Engineer: The target is a nuclear transport factor 2 family protein from Streptomyces: MFALQGRLRFANNEPMTGPDAIEAGVKGLFTTVEGLDHTVLHEWADGADTIVELSVDYHRLDGSTATVPVVSIWRTGESGLIDDYRVYFDLAPVST

The starting nanobody, numbered sequentially along its chain, is: QWQLVESGGGLVQAGGSLRLSCTASGFDLSKYITGWYRQTAGNEREWVAFILILGTTRYADSVKGRFTISRDNAKNTVYLQMNSLKPEDTAVYYCAASRLFLRRSRSYWGQGTPVTVSS

The two are predicted to dock like this:
Amino acid sequence: MFALQGRLRFANNEPMTGPDAIEAGVKGLFTTVEGLDHTVLHEWADGADTIVELSVDYHRLDGSTATVPVVSIWRTGESGLIDDYRVYFDLAPVST
Amino acid sequence: QWQLVESGGGLVQAGGSLRLSCTASGFDLSKYITGWYRQTAGNEREWVAFILILGTTRYADSVKGRFTISRDNAKNTVYLQMNSLKPEDTAVYYCAASRLFLRRSRSYWGQGTPVTVSS
Repeated sequence: MFALQGRLRFANNEPMTGPDAIEAGVKGLFTTVEGLDHTVLHEWADGADTIVELSVDYHRLDGSTATVPVVSIWRTGESGLIDDYRVYFDLAPVST
Repeated sequence: QWQLVESGGGLVQAGGSLRLSCTASGFDLSKYITGWYRQTAGNEREWVAFILILGTTRYADSVKGRFTISRDNAKNTVYLQMNSLKPEDTAVYYCAASRLFLRRSRSYWGQGTPVTVSS
């Protein structure tokens, strides 16, 4: 999945480095929401980089939903492991 | 009850062709990034080709122009057409499906199908 020095950036949060830190961080993110629904709007590939534009529905624990536009960008190494994964969106609507 | 099953591997002479198939059950492949990896004895797996959610394809430089990845959503199946095969293409080929998004679930992997290209 992630390379040993692979990084994950989630919105404006500090990047997480390495598979163990990333797994723990992602697990923590999913404890604050009931679920996510993703709709892929556009895809691009350029060399080792993949770019996907999304619309994401965040289903909160209180039953409400926030819908935000998201861009995800990741770089894949030769082994197919992820070296860098960046998720850009406005975190404020999801946090409130 | 997820499962990925590869088929179509075998022995072929250099310059020949093979078509690998990967069929999913228990989940919808059209919602995953799906691709092929290969592994030779004593080496780490290397990626070969991917097909994205909307059909965008990517290939490793070593196979570009010779291999073609495609998907048939009605059959829940991804294919790898391998043409102009070389002895260095000899490997165990694995199908994998990965979440587009960071969820708790891991990537799904098949059992592998061996391909041998004789000189």

Analyst: All the structures and effects we discuss are computed predictions, plausible but not verified by measurement.

Engineer: What does L100F in the binder's CDR3 do?

Analyst: Its predicted effect is neutral. Like leucine, phenylalanine rests against target W74 and makes a backbone hydrogen bond to target Y85. The larger ring also reaches target M1 and I82, while binder W47 loses its contact with target G80. With no net benefit, the starting design remains our template.

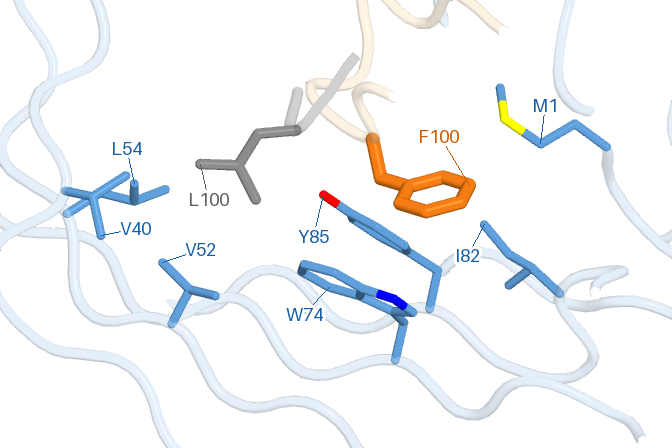
L100F near target M1, W74, I82 and Y85, with the old side chain gray, the new one orange and target residues blue. Here and below, any dashes link polar atoms that lie close in one sampled model; only those that persist from model to model count as bonds in the text.

Engineer: And reversing a charge in CDR3 with R103E?

Analyst: That change is predicted to improve binding, and the mutant becomes the template. Arginine lies against target F30 and hydrogen-bonds to the backbone of target L36. Glutamate instead sits against target H38, bonding to both its side chain and its backbone. These bonds seem to outweigh the like charge of nearby target D37. Neighbours adjust too: binder L100 gains target H38 but loses its bond to Y85, and binder F101 moves from target H38 and L54 to Y85.

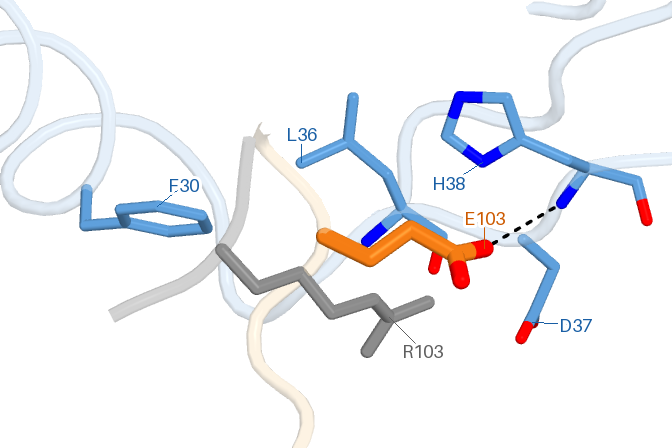
R103E with target F30, L36, D37 and H38.

Engineer: How does L54Y in the binder's CDR2 fare?

Analyst: The predicted effect is negative. Leucine touches target V40, H42 and E43. Tyrosine retains the backbone hydrogen bond to E43 and adds a bond to the backbone of V40, but gives up H42. Leucine's fit along this strand may be worth more than the added polar contact.

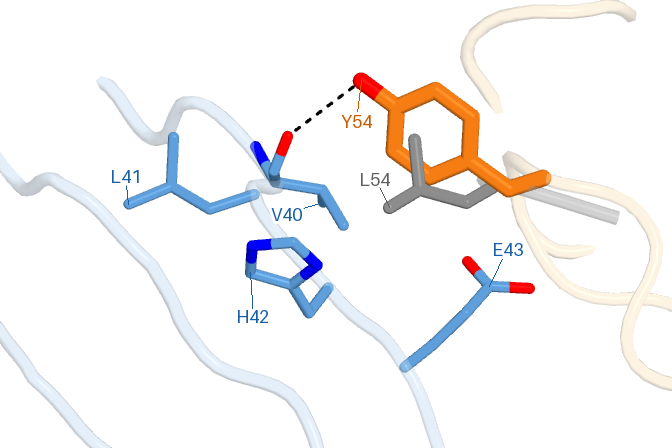
Binder L54Y beside target V40, H42 and E43.

Engineer: What about L52D, also in CDR2?

Analyst: It is predicted to impair binding severely. Leucine leans on target E43, whereas the mutant cannot be placed reliably, so its contacts are unknown. A carboxylate here would plausibly repel E43 and be costly to shield from water.

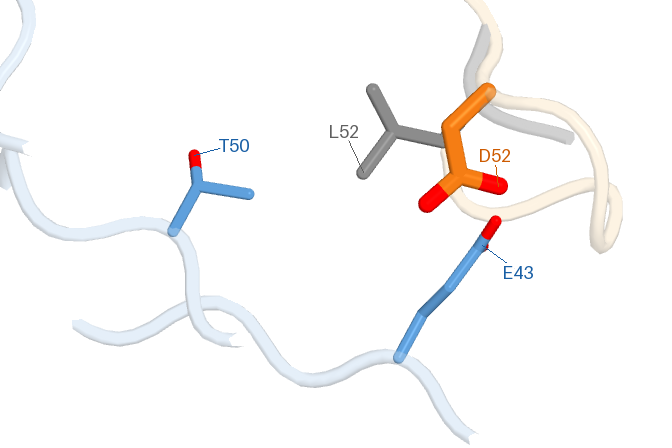
L52D laid onto the template's pose, with target E43 and T50.

Engineer: Suppose the replacement is uncharged, as in L52Q?

Analyst: The predicted effect is negative, though less so than with aspartate. Glutamine only grazes target E43 and T50, where leucine sits firmly against E43. A flexible polar amide seems a poor substitute for that hydrophobic contact.

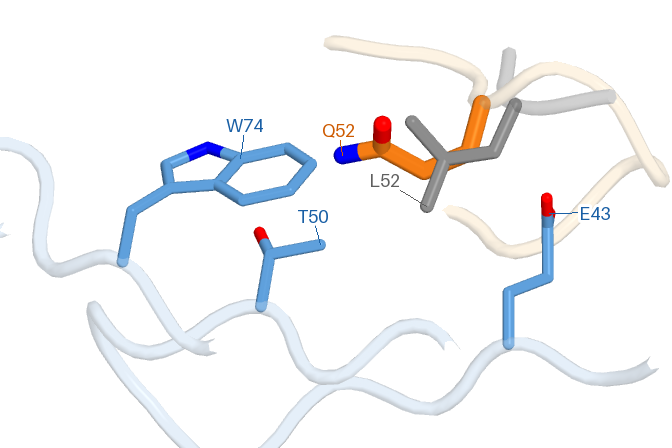
L52Q with target E43, T50 and W74.

Engineer: In CDR3, what comes of F101L?

Analyst: Predicted binding is about the same, so the template stands. Phenylalanine contacts target F2 and Y85; leucine keeps Y85 and exchanges F2 for L4 and L8. This hydrophobic region apparently accepts an aliphatic side chain as readily as a ring.

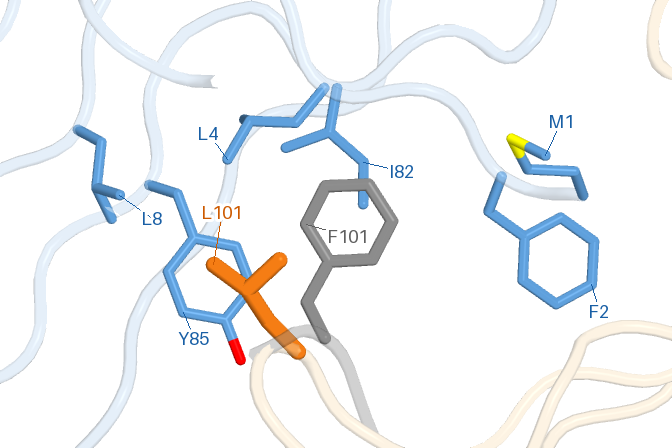
F101L among target F2, L4, L8 and Y85.

Engineer: Does swapping leucine for its isomer, L52I, matter?

Analyst: Yes, it is predicted to impair binding. Isoleucine keeps the contact with target E43 and adds T50. Elsewhere the binder gains some contacts, including Y37 with target G80, while its L100 and E103 stop resting on target H38. The contacts do not clearly explain the loss, although branching next to the backbone may fit less well here.

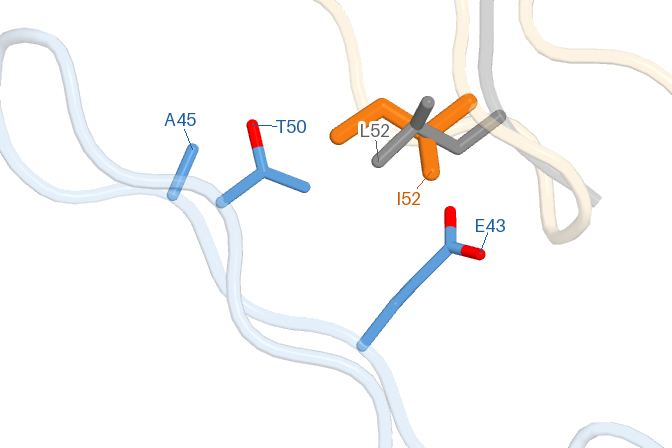
L52I with target E43, A45 and T50.

Engineer: And a positive charge there, L52K?

Analyst: The predicted effect is strongly negative. Leucine's contact with target E43 gives way to a complex with no dependable arrangement. Lysine could in principle pair with E43, yet both charges fare badly at this position, which suggests that the trouble lies in burying a charge of either sign.

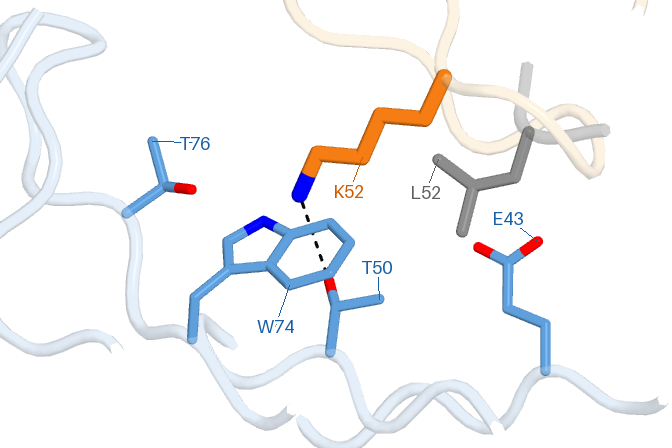
L52K with target E43, T50, W74 and T76.

Engineer: What happens with a small polar residue in CDR3, L100S?

Analyst: The predicted effect is neutral, and the change is not kept. In the template, leucine touches target H38, L54 and W74, while serine holds no consistent contact. The binder shifts, its F101 moving from target Y85 to W74 and its E103 from lying against target H38 to F30. That rearrangement may compensate for the missing leucine.

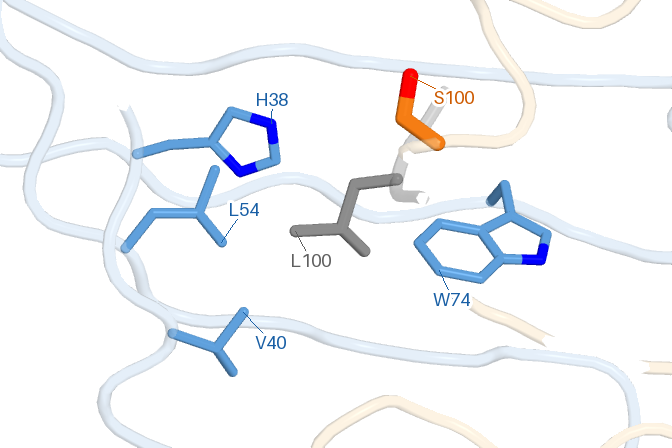
L100S with target H38, V40, L54 and W74.

Engineer: How about shrinking its neighbour with F101V?

Analyst: Predicted binding is essentially unchanged, and the template keeps phenylalanine. Valine reaches the same target residues, F2 and Y85, and binder L102 picks up target V87. Together with F101L, this suggests that hydrophobic side chains of several sizes serve at position 101.

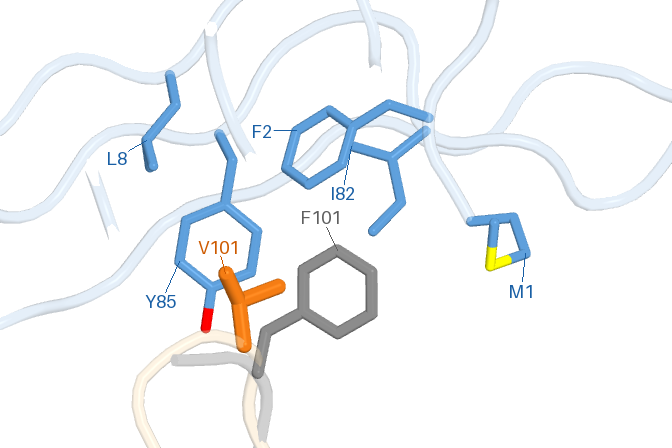
F101V near target F2, L8 and Y85.

Engineer: What does T56A do in CDR2?

Analyst: It is predicted to impair binding. Threonine nestles against target E43 and hydrogen-bonds to it through both backbone and side chain. Alanine preserves only the backbone bond. A hydroxyl is a good partner for a carboxylate, so losing it, along with the close fit, probably accounts for the decline.

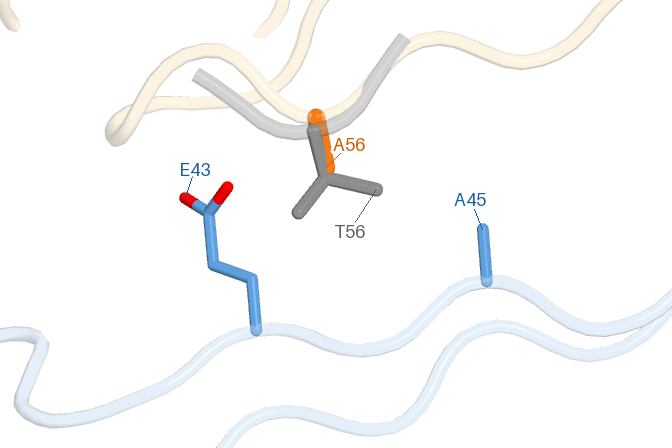
T56A beside target E43 and A45.

Engineer: And proline in that loop, L52P?

Analyst: A large negative effect is predicted. The mutant has no trustworthy placement to compare with leucine's contact on target E43. Proline restricts the backbone and lacks an amide hydrogen, so it may distort the stretch of CDR2 that bonds to E43.

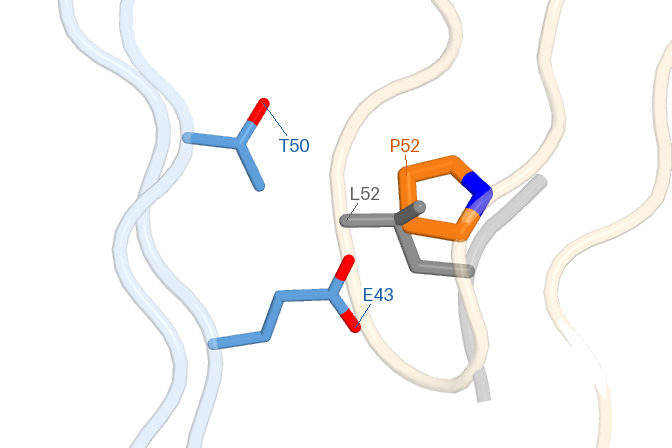
L52P with target E43 and T50.

Engineer: What follows from the charge reversal R58E in CDR2?

Analyst: Its predicted effect is negative. Arginine lies on target A45 and hydrogen-bonds to target T50 and the backbone of G47. Glutamate keeps A45 and the G47 bond, and settles against G47, but loses T50. That lost bond may be responsible, as may bringing a negative charge toward an acidic stretch of the target that includes D46 and D49.

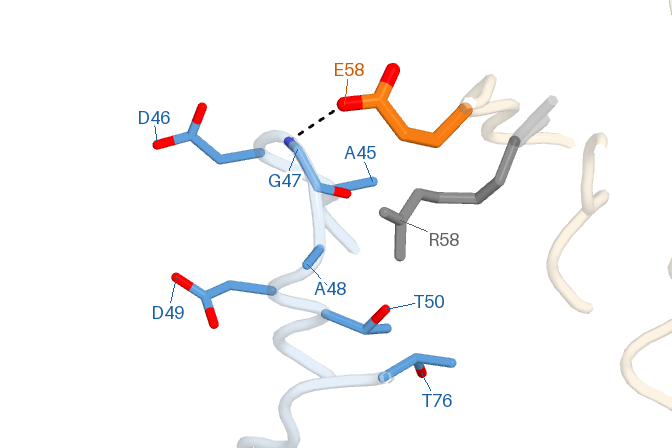
R58E with target A45, D46, G47, D49 and T50.

Engineer: How does T56D compare with the template?

Analyst: It is predicted to impair binding greatly. Where threonine bonds to target E43, the aspartate mutant yields no reliable structure of the complex. The likely reason is that a hydrogen-bond donor has become a negative charge right beside the target's carboxylate.

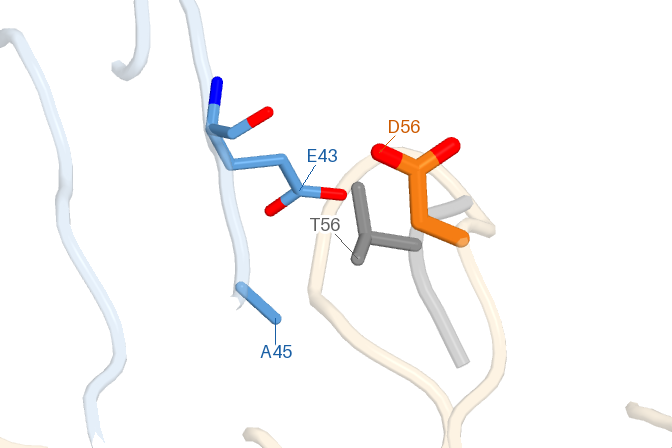
T56D with target E43 and A45.

Engineer: And T56S, which retains a hydroxyl?

Analyst: The predicted effect is negative here too, though milder than with aspartate. Serine still touches target E43 and keeps the backbone bond, but threonine's side-chain hydrogen bond is absent. Threonine's methyl group may help hold the hydroxyl in a bonding orientation.

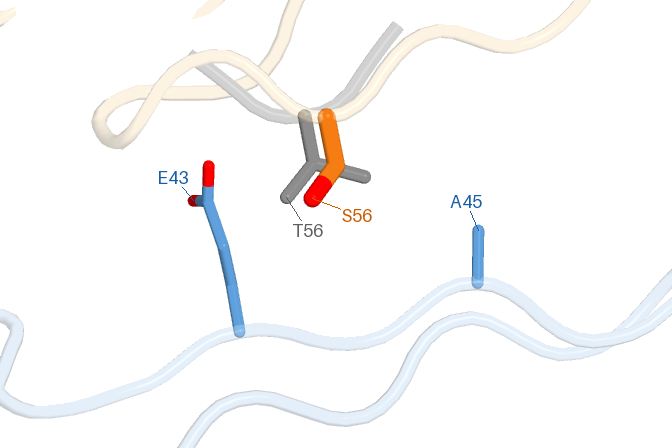
T56S next to target E43 and A45.

Engineer: What about exchanging one basic residue for another, R58K?

Analyst: The predicted effect is strongly positive, and this mutant, which also carries R103E, becomes the template. Lysine keeps the contact with target A45 and the bond to T50, but bonds to the backbone of target A48 in place of G47. Binder framework residue W47 also gains a backbone-to-backbone hydrogen bond with target E78. The compact amine may fit this loop better than arginine's broad guanidinium, letting the framework settle.

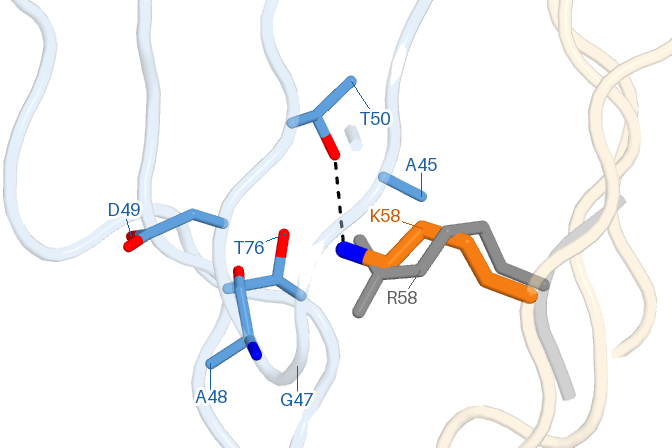
R58K with target A45, G47, A48 and T50.

Engineer: On that template, what does L100I do?

Analyst: It is predicted to impair binding. Leucine contacts target H38 and L54, whereas isoleucine meets target W74 and makes a backbone hydrogen bond to Y85. Binder F101 gains target H38 but leaves L8, V26 and Y85. The new contacts may not repay the hydrophobic contact given up.

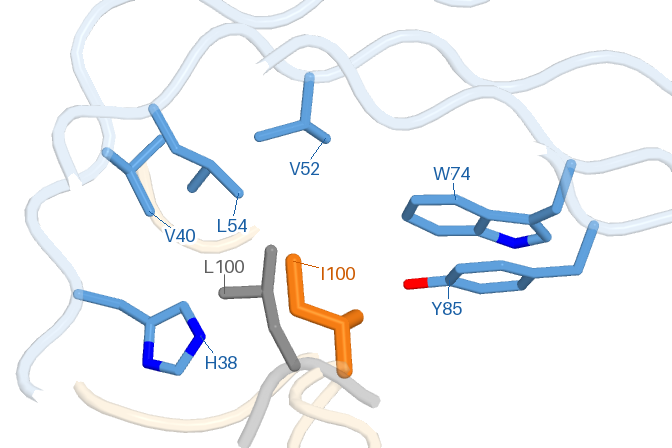
L100I among target H38, L54, W74 and Y85.

Engineer: And L100F on this same template?

Analyst: Here it is predicted to improve binding, and it joins the template. Phenylalanine trades target H38 and L54 for W74 and I82, with a backbone bond to Y85. Binder F101 loses the same partners as in the isoleucine mutant, but now lies against target V40 and L54 as well as H38. Fuller coverage of this hydrophobic surface may explain the difference. The same change is neutral in the starting design, so its value appears to depend on R103E, R58K or both.

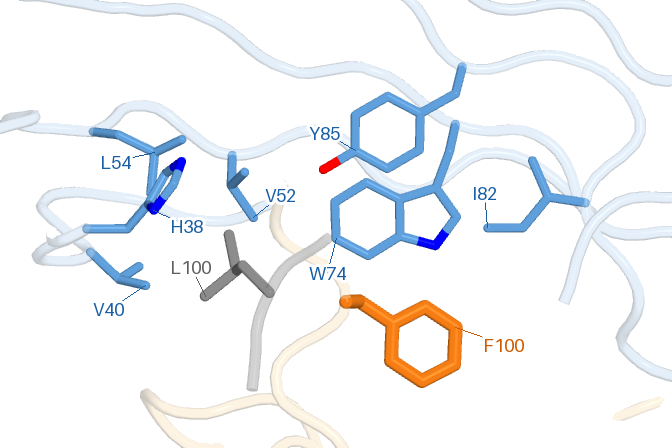
L100F with target H38, V40, L54, W74, I82 and Y85.

Engineer: What is the effect of an aromatic residue in CDR2, T56Y?

Analyst: It is predicted to impair binding sharply. Tyrosine keeps the backbone bond and contact with target E43 and reaches target A45, bonding to its backbone, but threonine's side-chain bond to E43 disappears. Binder W47 also loses its bond to target G77 and binder F101 leaves target W74, though binder L102 gains target V26. The bulky ring may be nudging the wider interface out of position.

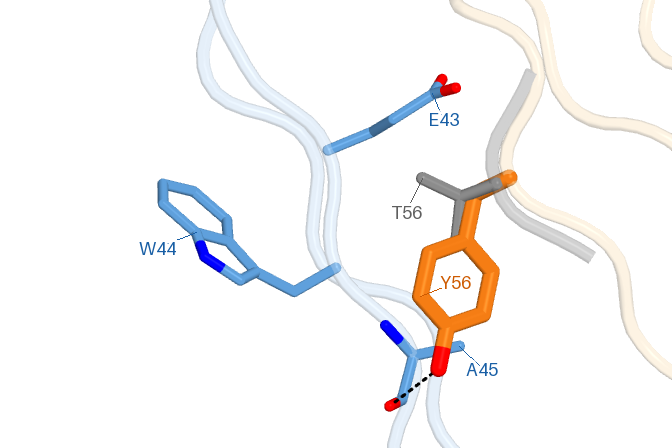
T56Y beside target E43, W44 and A45.

Engineer: Which design comes out best overall?

Analyst: R58K/L100F/R103E, which has a confidently modelled interface and is predicted to bind far better than the start: QWQLVESGGGLVQAGGSLRLSCTASGFDLSKYITGWYRQTAGNEREWVAFILILGTTKYADSVKGRFTISRDNAKNTVYLQMNSLKPEDTAVYYCAASRFFLERSRSYWGQGTPVTVSS

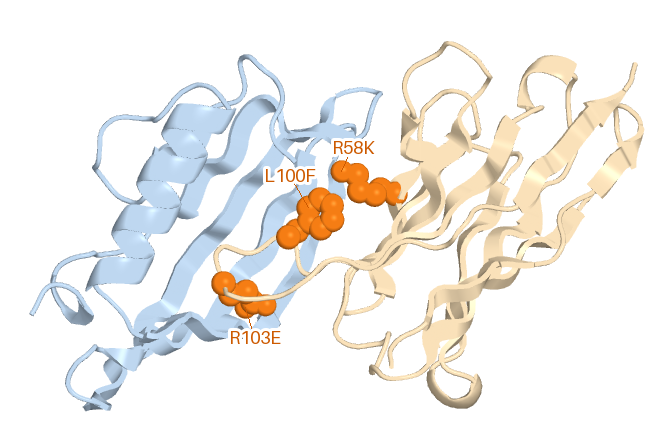
The whole final complex, with the target pale blue, the binder pale orange and the R58K/L100F/R103E side chains as orange spheres.

Engineer: So what does this target want from a binder?

Analyst: The predictions favor a closely fitted CDR2 along the target strand from V40 to A45, with binder residues 53 to 56 making backbone hydrogen bonds to target E43. In the binder, they prefer leucine at 52, leucine over tyrosine at 54, and threonine at 56, whose hydroxyl also bonds to E43. At 58 they favor lysine, which reaches target T50 and the backbone of A48. Framework W47 lies on the target loop around E78, and CDR1 I33 on target W74, though neither position is varied.

CDR3 is more forgiving, and its preferences depend on context. The favored combination has phenylalanine at 100 against target W74 and I82, a hydrophobic residue at 101, and glutamate at 103 bonding to target H38. Alongside them, binder L102 covers target L8 and F10, and binder R104 rests on target F30.

For predicted binding, the changes most worth avoiding are a charge or proline at 52 and aspartate or tyrosine at 56. Glutamate at 58 is also unfavorable, as are changes as conservative as L52I, T56S and L100I.